The target was a bacterial cupin domain-containing protein.

Target sequence: MKTASLRNDLNYNEDKVAVTVMMETESSKEIRILFRKGQTMKEHKAGFPITVEIHEGAIEFGVKGEKMSLRTGDLISLEANVPHDLLAQEDSIVRLTLSKFDSVARVEKVIE

Starting nanobody (VHH), numbered sequentially along the chain: DVQLVESGGGLVQPGGSLRLSCAASGFTFSNSNMGWFRQAPGKEREFIGAINVLIDTTYYADSEQGRFTISRDNSKNTLYLQMNSLRPEDTAVYYCAKARDVNLLMESVSDVDYWGQGTLVTVSS

Co-folded model of the target and the binder:
Amino acid sequence: MKTASLRNDLNYNEDKVAVTVMMETESSKEIRILFRKGQTMKEHKAGFPITVEIHEGAIEFGVKGEKMSLRTGDLISLEANVPHDLLAQEDSIVRLTLSKFDSVARVEKVIE
Amino acid sequence: DVQLVESGGGLVQPGGSLRLSCAASGFTFSNSNMGWFRQAPGKEREFIGAINVLIDTTYYADSEQGRFTISRDNSKNTLYLQMNSLRPEDTAVYYCAKARDVNLLMESVSDVDYWGQGTLVTVSS
């Protein structure tokens, strides 16, 4: 049994987003990303399917040329290798879940 | 001792392609954030892109136009930069970089702990 808290030791960085692995299991990796208002994660993509939860705050989430506002409690799921970006509209706690057992993981292995 | 050794630079015609390699030693490669920078003559060293191992992602500078791809091979401790559709303005010394803090994204020179010596890429007719 493993436990972690998204709200403990909130070590925001004043210059850029702060990334911490909260928990890793056989099936998933749980990551916390702390944003001060105005901080961004520029366009990037992950090699696994992801789920993004806005645990607290507000994020402008960009994907495929569209922007959407996600607020506390909102979720979005992306397939592997889908480019996306984030802009914090408020100080935010973002949870990122990487799925290790998705069928799309085979595509990343081929391109190595 | 941390060592980063770039290779694969050279002279290439506009529209051509090159693949740069960075052989790494002296640290746990698979757990390190690494990236590529370049420095054109008379210009400041600029960020191209990086891999972040915590979020398992590859990302690029806003100015990058999708012509460059960063990848790695953990079995060879090697970081790669594939450059396609090269233009004369891509002429620069290209540097491999290892991040100072794994918890912070590499986006600028201040994020870098160790540099390679660089490899020159010249794009000319």

However plausible they look, the structures and binding effects described here were computed and not measured.

In round 1, the binder bearing D56T+N103S+L104I was predicted to fall far short of the starting design. Originally, binder Asp56 in CDR2 lay against target Phe48. In CDR3, Asn103 made a backbone-to-backbone hydrogen bond with target Val19, and Leu104 rested on target Asn13, Lys16 and Ala18. The variant could not be placed reliably, and no single change could be blamed.

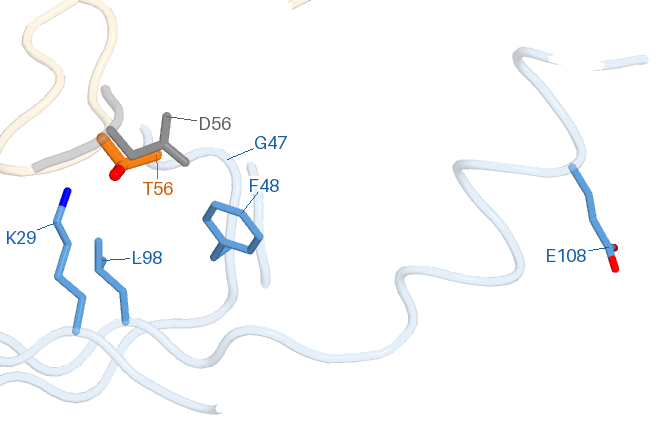
D56T is shown with the old side chain in gray, the new one in orange and target residues, including Lys29, Gly47 and Phe48, in blue. Throughout, dashed lines are the polar contacts of just the one model drawn; the discussion ignores those that don't recur across predictions.

Once E107W was introduced in round 2, the modelled interaction weakened sharply. Binder Glu107 had only grazed target Lys16. Replacing an acid near that lysine with a bulky ring may have been unfavorable, but the variant gave no dependable pose to check this against.

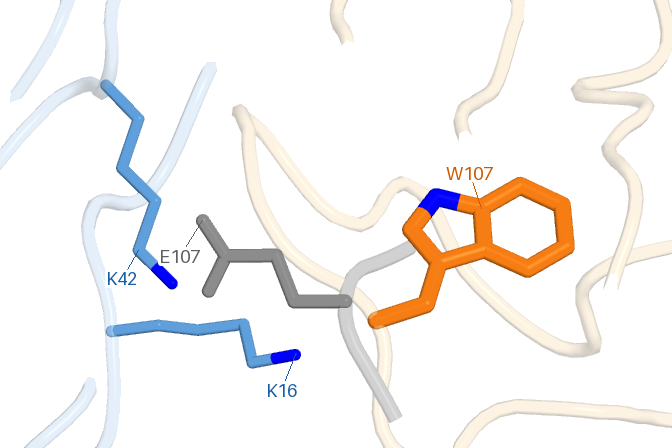
E107W is laid onto the earlier design's pose, beside target Lys16 and Lys42.

In the Y59K variant of round 3, the binder's predicted hold was much weaker. Binder Tyr59 had brushed target Glu43 and His44, and the lysine's placement was uncertain. Such light contacts did not explain so large a loss.

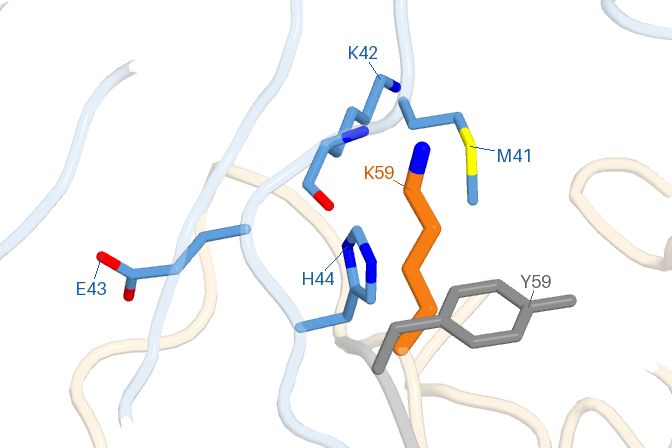
Y59K is laid onto the earlier design's pose, beside target Met41 to His44.

In round 4, the binder bearing T57L+T58W+A99G was predicted to outperform the starting design by a wide margin. Binder Thr57 had touched target His44 and hydrogen-bonded to the backbone of target Lys45. Leu57 gave up that bond but covered both His44 and Ala46 of the target. Where binder Thr58 had made only glancing contact, Trp58 lay across target Lys45, Ala46 and Gly47 and paired its backbone with that of Lys45. Binder position 99 made no lasting contact in either form.

Elsewhere, binder Asn103 gained packing against target Val19, while binder Val53, Leu54 and Ile55 lost contacts with target Lys29, Val19 and Leu96, respectively. The larger nonpolar side chains probably covered the target's His44 to Gly47 stretch better, though the three changes were not tested separately. All three were carried forward.

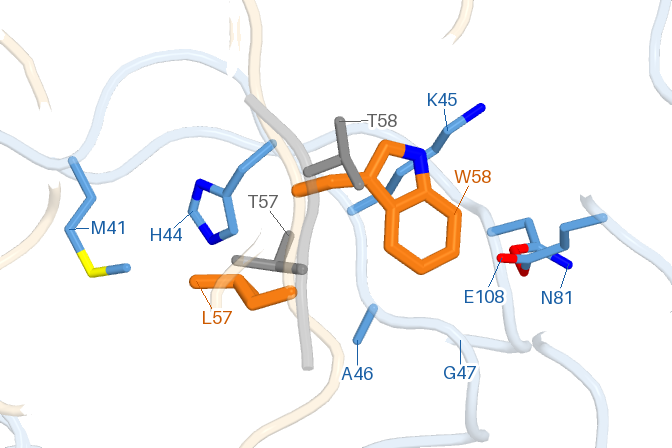
T57L+T58W is shown with target His44, Lys45, Ala46, Gly47 and Asn81.

Once L57I+W58T+L104V was introduced in round 5, the computed interaction became much weaker than in the best design so far. Binder Ile57 kept the leucine's partners, but Thr58 lost the tryptophan's packing and backbone bond, and the shorter Val104 reached target Lys16 but no longer Asn13. Binder Asn103 also let go of target Val19, and binder Glu107 lost a salt bridge it had been making to target Lys16. The smaller side chains may have loosened both loops.

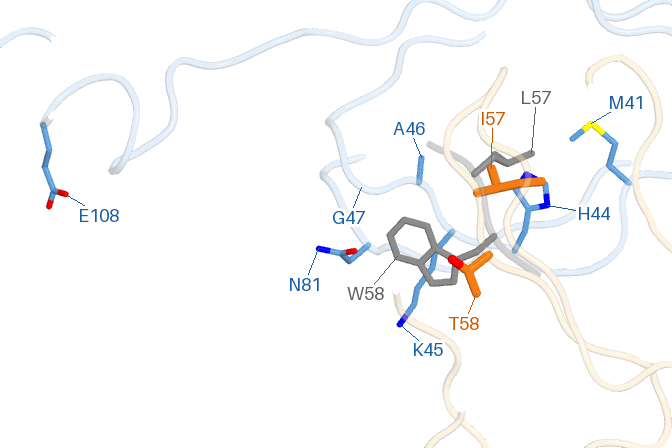
L57I+W58T is shown along target His44 to Gly47.

In the D56T+L105M+E107D variant of round 6, the predicted hold was far weaker. Binder Thr56 still touched target Phe48 but lacked the hydrogen bonds Asp56 had made to the backbone of target Gly47. Binder Met105 kept target Lys16 and Met41 but lost Val17, and binder Asp107 preserved the salt bridge. Binder Trp58 also stopped packing against target Lys45, while binder Leu54 regained target Val19. The lost hydrogen bonds were a plausible cause, though not an isolated one.

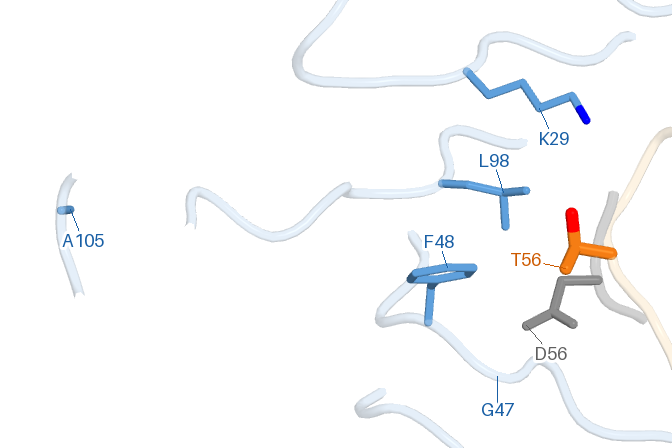
D56T is shown with target Lys29, Gly47, Phe48 and Leu98.

In round 7, the binder bearing I55E was predicted to do far worse than the best design so far. Binder Ile55 had sat against target Ile31, whereas the glutamate only skimmed target Lys29, Gly47 and Phe48. The bridge from binder Glu107 to target Lys16 also disappeared. A charged group is costly to bury, which probably kept it off this hydrophobic patch.

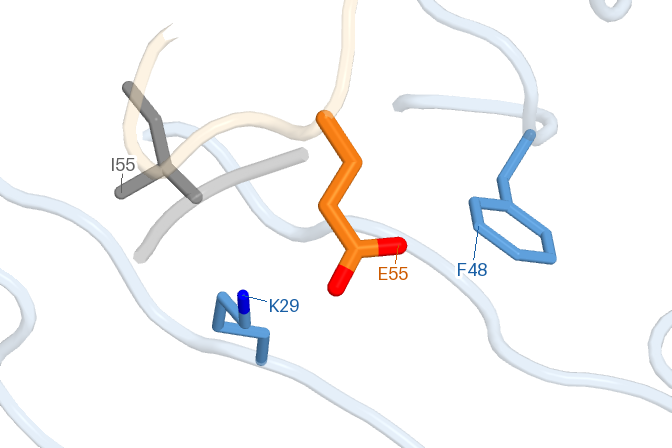
I55E is shown near target Lys29 and Phe48, with the old binder laid onto the new pose.

Once L57K+W58R+L105W was introduced in round 8, the predicted interaction weakened greatly, and no trustworthy pose emerged. Two positive charges replaced the binder's nonpolar cover around target Lys45, and a large ring replaced the leucine that had fitted against target Val17 and Met41. Repulsion and crowding were both possible explanations.

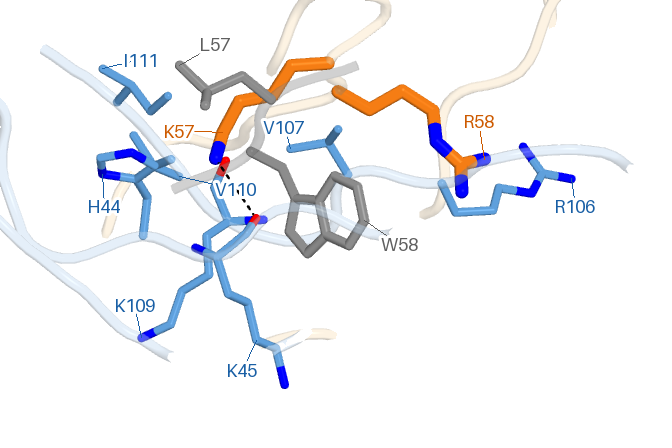
L57K+W58R is shown with target residues including His44, Lys45, Arg106 and Lys109.

In the D56E variant of round 9, the modelled hold was much weaker. Binder Glu56 stayed on target Phe48 and formed a salt bridge with target Lys29, but lost the hydrogen bonds to target Gly47. Binder Trp58 and Tyr59 lost packing against target Lys45 and His44, respectively, although binder Leu54 picked up target Val19. Since the charge was unchanged, aspartate's shorter reach and its fit to the target backbone seemed to matter more than a new ion pair.

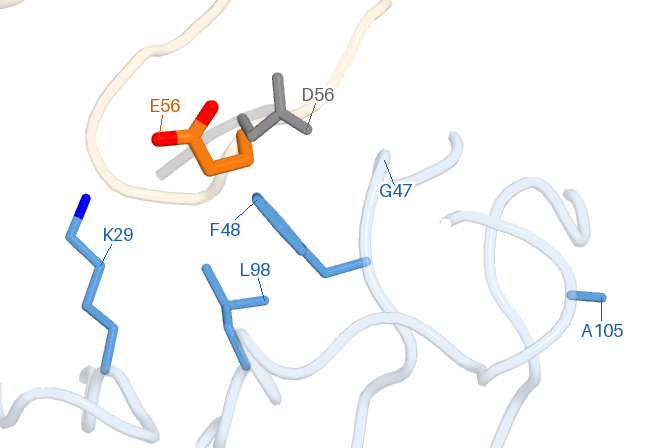
D56E is shown with target Lys29, Gly47 and Phe48.

In round 10, the binder bearing R100V was predicted to outperform the best design so far. Neither arginine nor valine at this CDR3 position touched the target consistently, so the contacts did not explain the gain. R100V was carried forward.

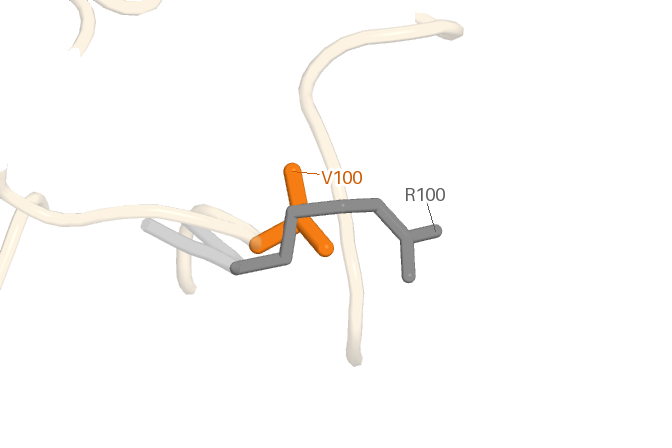
R100V is shown, with no target residue close enough to be drawn.

Once W58E+Y59Q+E107Q was introduced in round 11, the computed interaction weakened greatly. Binder Glu58 kept the backbone bond and packing with target Lys45 and added a salt bridge to it, but no longer covered target Ala46 and Gly47. Binder Gln59 still met target His44, while the neutral Gln107 lost the bridge to target Lys16. The new ion pair apparently could not make up for the combined losses.

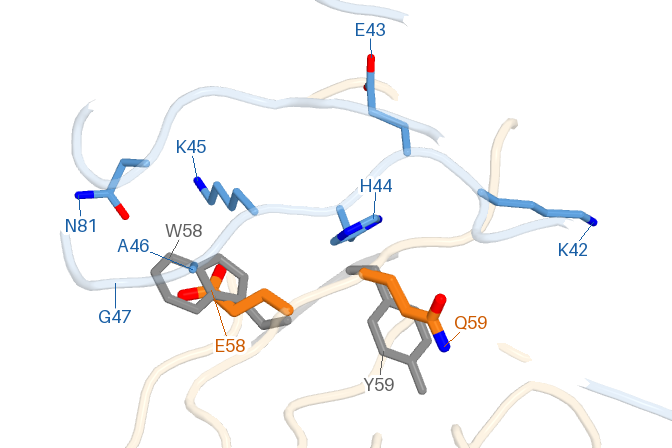
W58E+Y59Q is shown with target Lys42 to Gly47 and Asn81.

In the I55L+W58Q+L105D variant of round 12, the predicted hold was far weaker. Beforehand, binder Ile55 had contacted target Val19 and Ile31, binder Trp58 had covered target Lys45 to Gly47, and binder Leu105 had leaned on target Met41. Making two of these side chains polar likely cost hydrophobic packing, but the new arrangement was too uncertain to tell.

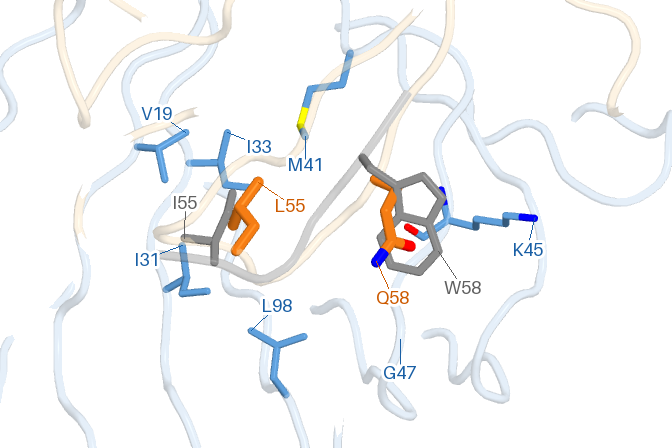
I55L+W58Q is shown with target Val19, Ile31, Met41, Lys45 and Gly47.

In round 13, the binder bearing V53L was predicted to do better than the best design so far. This CDR2 position had no persistent target contact just before or after the change, which left the improvement unexplained. An effect on the loop's own packing was conceivable. V53L was kept.

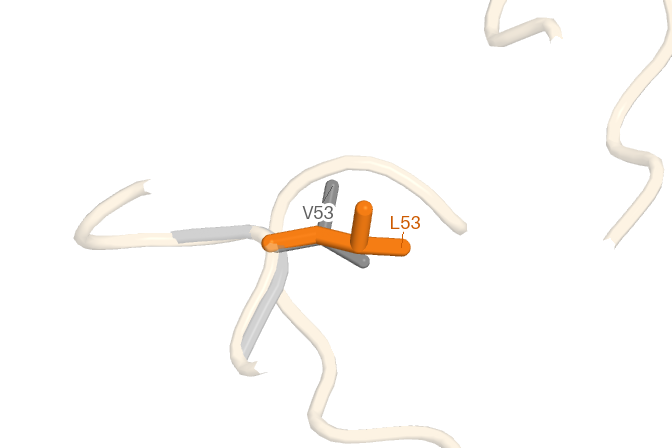
V53L is shown, with no target residue near enough to appear.

Once D56I+L57G+L104N was introduced in round 14, the modelled interaction weakened sharply, and the binder could not be positioned with confidence. Isoleucine could not supply the side-chain hydrogen bond from binder Asp56 to target Gly47, and glycine had no side chain to lay on target His44 and Ala46. Asparagine put a polar group where binder Leu104 had met target Asn13, Lys16 and Ala18. Any of these could have contributed.

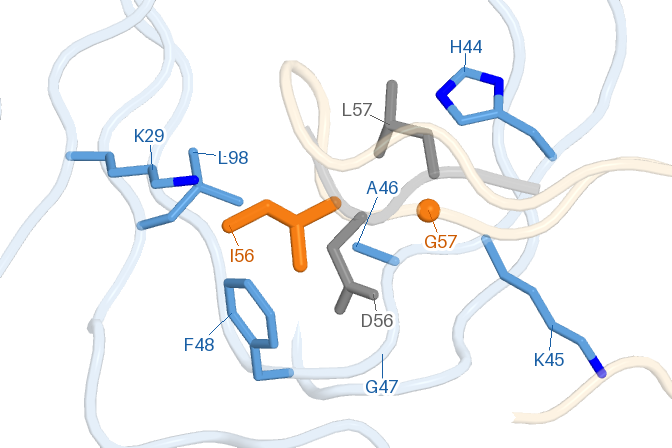
D56I+L57G is shown with target Lys29 and His44 to Phe48.

In the Y59F variant of round 15, the predicted hold was weaker. Binder Phe59 kept the tyrosine's contact with target His44 and added target Met41, but the pose shifted and binder Asp56 lost its side-chain bond to target Gly47. The tyrosine hydroxyl may have helped keep the loop aligned, although no target partner for it was identified.

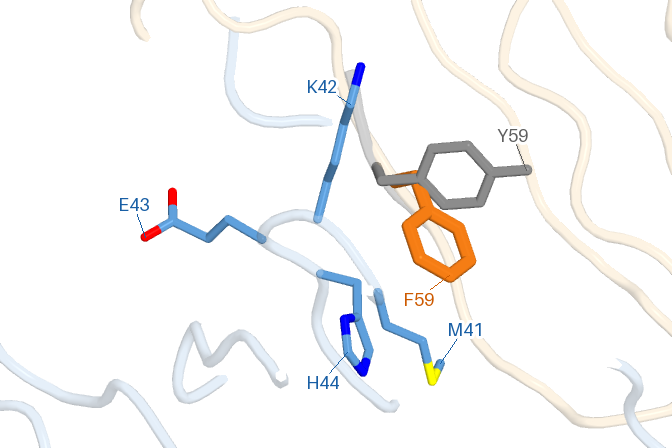
Y59F is shown beside target Met41, Lys42, Glu43 and His44.

In round 16, the binder bearing L54I was predicted to underperform the best design so far. Both binder residues touched target Val21 and made a backbone hydrogen bond to target Lys29, so the contacts did not account for the difference.

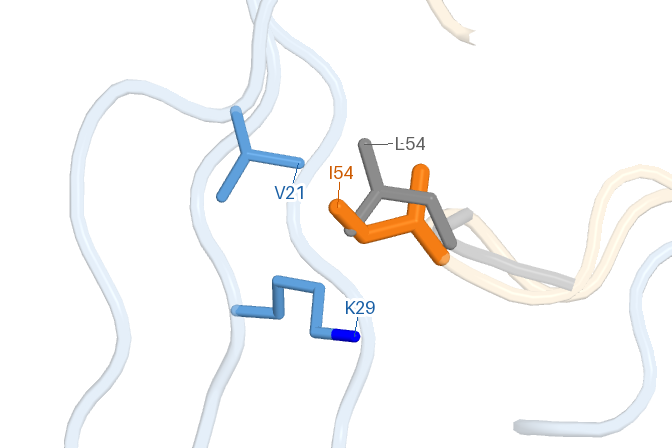
L54I is shown with target Val21 and Lys29.

Once Y59R was introduced in round 17, the predicted interaction weakened greatly. Binder Arg59 left target His44 for target Lys42, bringing two positive charges together, and the pose moved. Target Lys42 now bridged to binder Glu107 instead of Asp62. Binder Asp56 lost its side-chain bond to target Gly47, and binder Asn103 bonded to target Val19 through its side chain instead of its backbone. A positive charge seemed poorly suited here, consistent with Y59K.

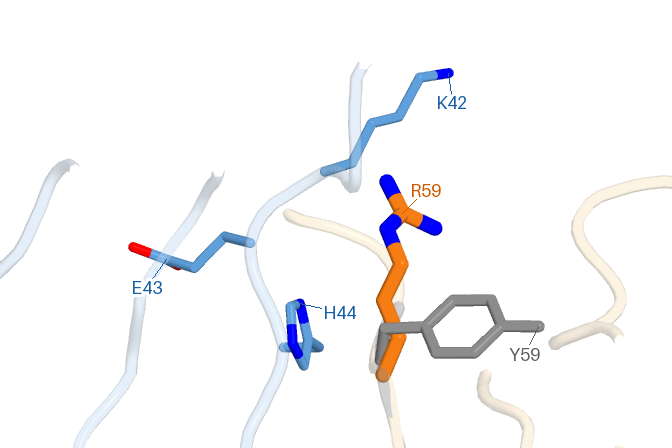
Y59R is shown beside target Lys42, Glu43 and His44.

The best design overall carried V53L+T57L+T58W+A99G+R100V. It had a confidently modelled interface and was predicted to bind far better than the starting nanobody.

Final sequence: DVQLVESGGGLVQPGGSLRLSCAASGFTFSNSNMGWFRQAPGKEREFIGAINLLIDLWYYADSEQGRFTISRDNSKNTLYLQMNSLRPEDTAVYYCAKGVDVNLLMESVSDVDYWGQGTLVTVSS

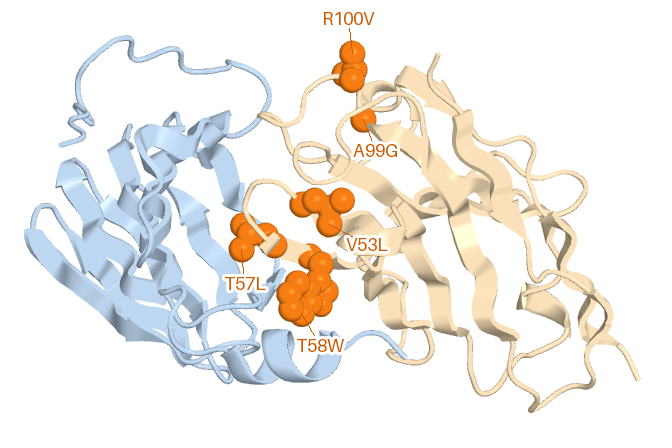
The whole final complex is shown with the target in pale blue, the binder in pale orange and the side chains that differ from the start as orange spheres.

The predictions favored a binder whose CDR2 followed target His44 to Phe48, combining backbone hydrogen bonds with broad packing. On the binder, that meant a short acid at Asp56, a nonpolar side chain at Leu57, a large aromatic at Trp58 and tyrosine at 59, with hydrophobic Leu54 and Ile55 covering target Val19, Val21 and Ile31. In CDR3, the favored arrangement paired the backbone of Asn103 with target Val19, set Leu104 against target Asn13, Lys16 and Ala18, and set Leu105 against target Met41. Binder Asp62 and Asp111 supplied salt bridges to target Lys42 and Lys16. Binder Leu53 and Val100 were preferred despite having no steady contact, and every variant that replaced Glu107 fared worse. The preferences at binder positions 57, 58 and 103 to 105 rested only on combined changes.

The predictions disfavored an acid at binder position 55, a longer or branched side chain at 56 and a positive charge at 59, as well as combinations that made the packing residues smaller or more polar. Even the conservative L54I and Y59F lowered predicted binding, and new salt bridges did not rescue variants that had lost packing or backbone bonds.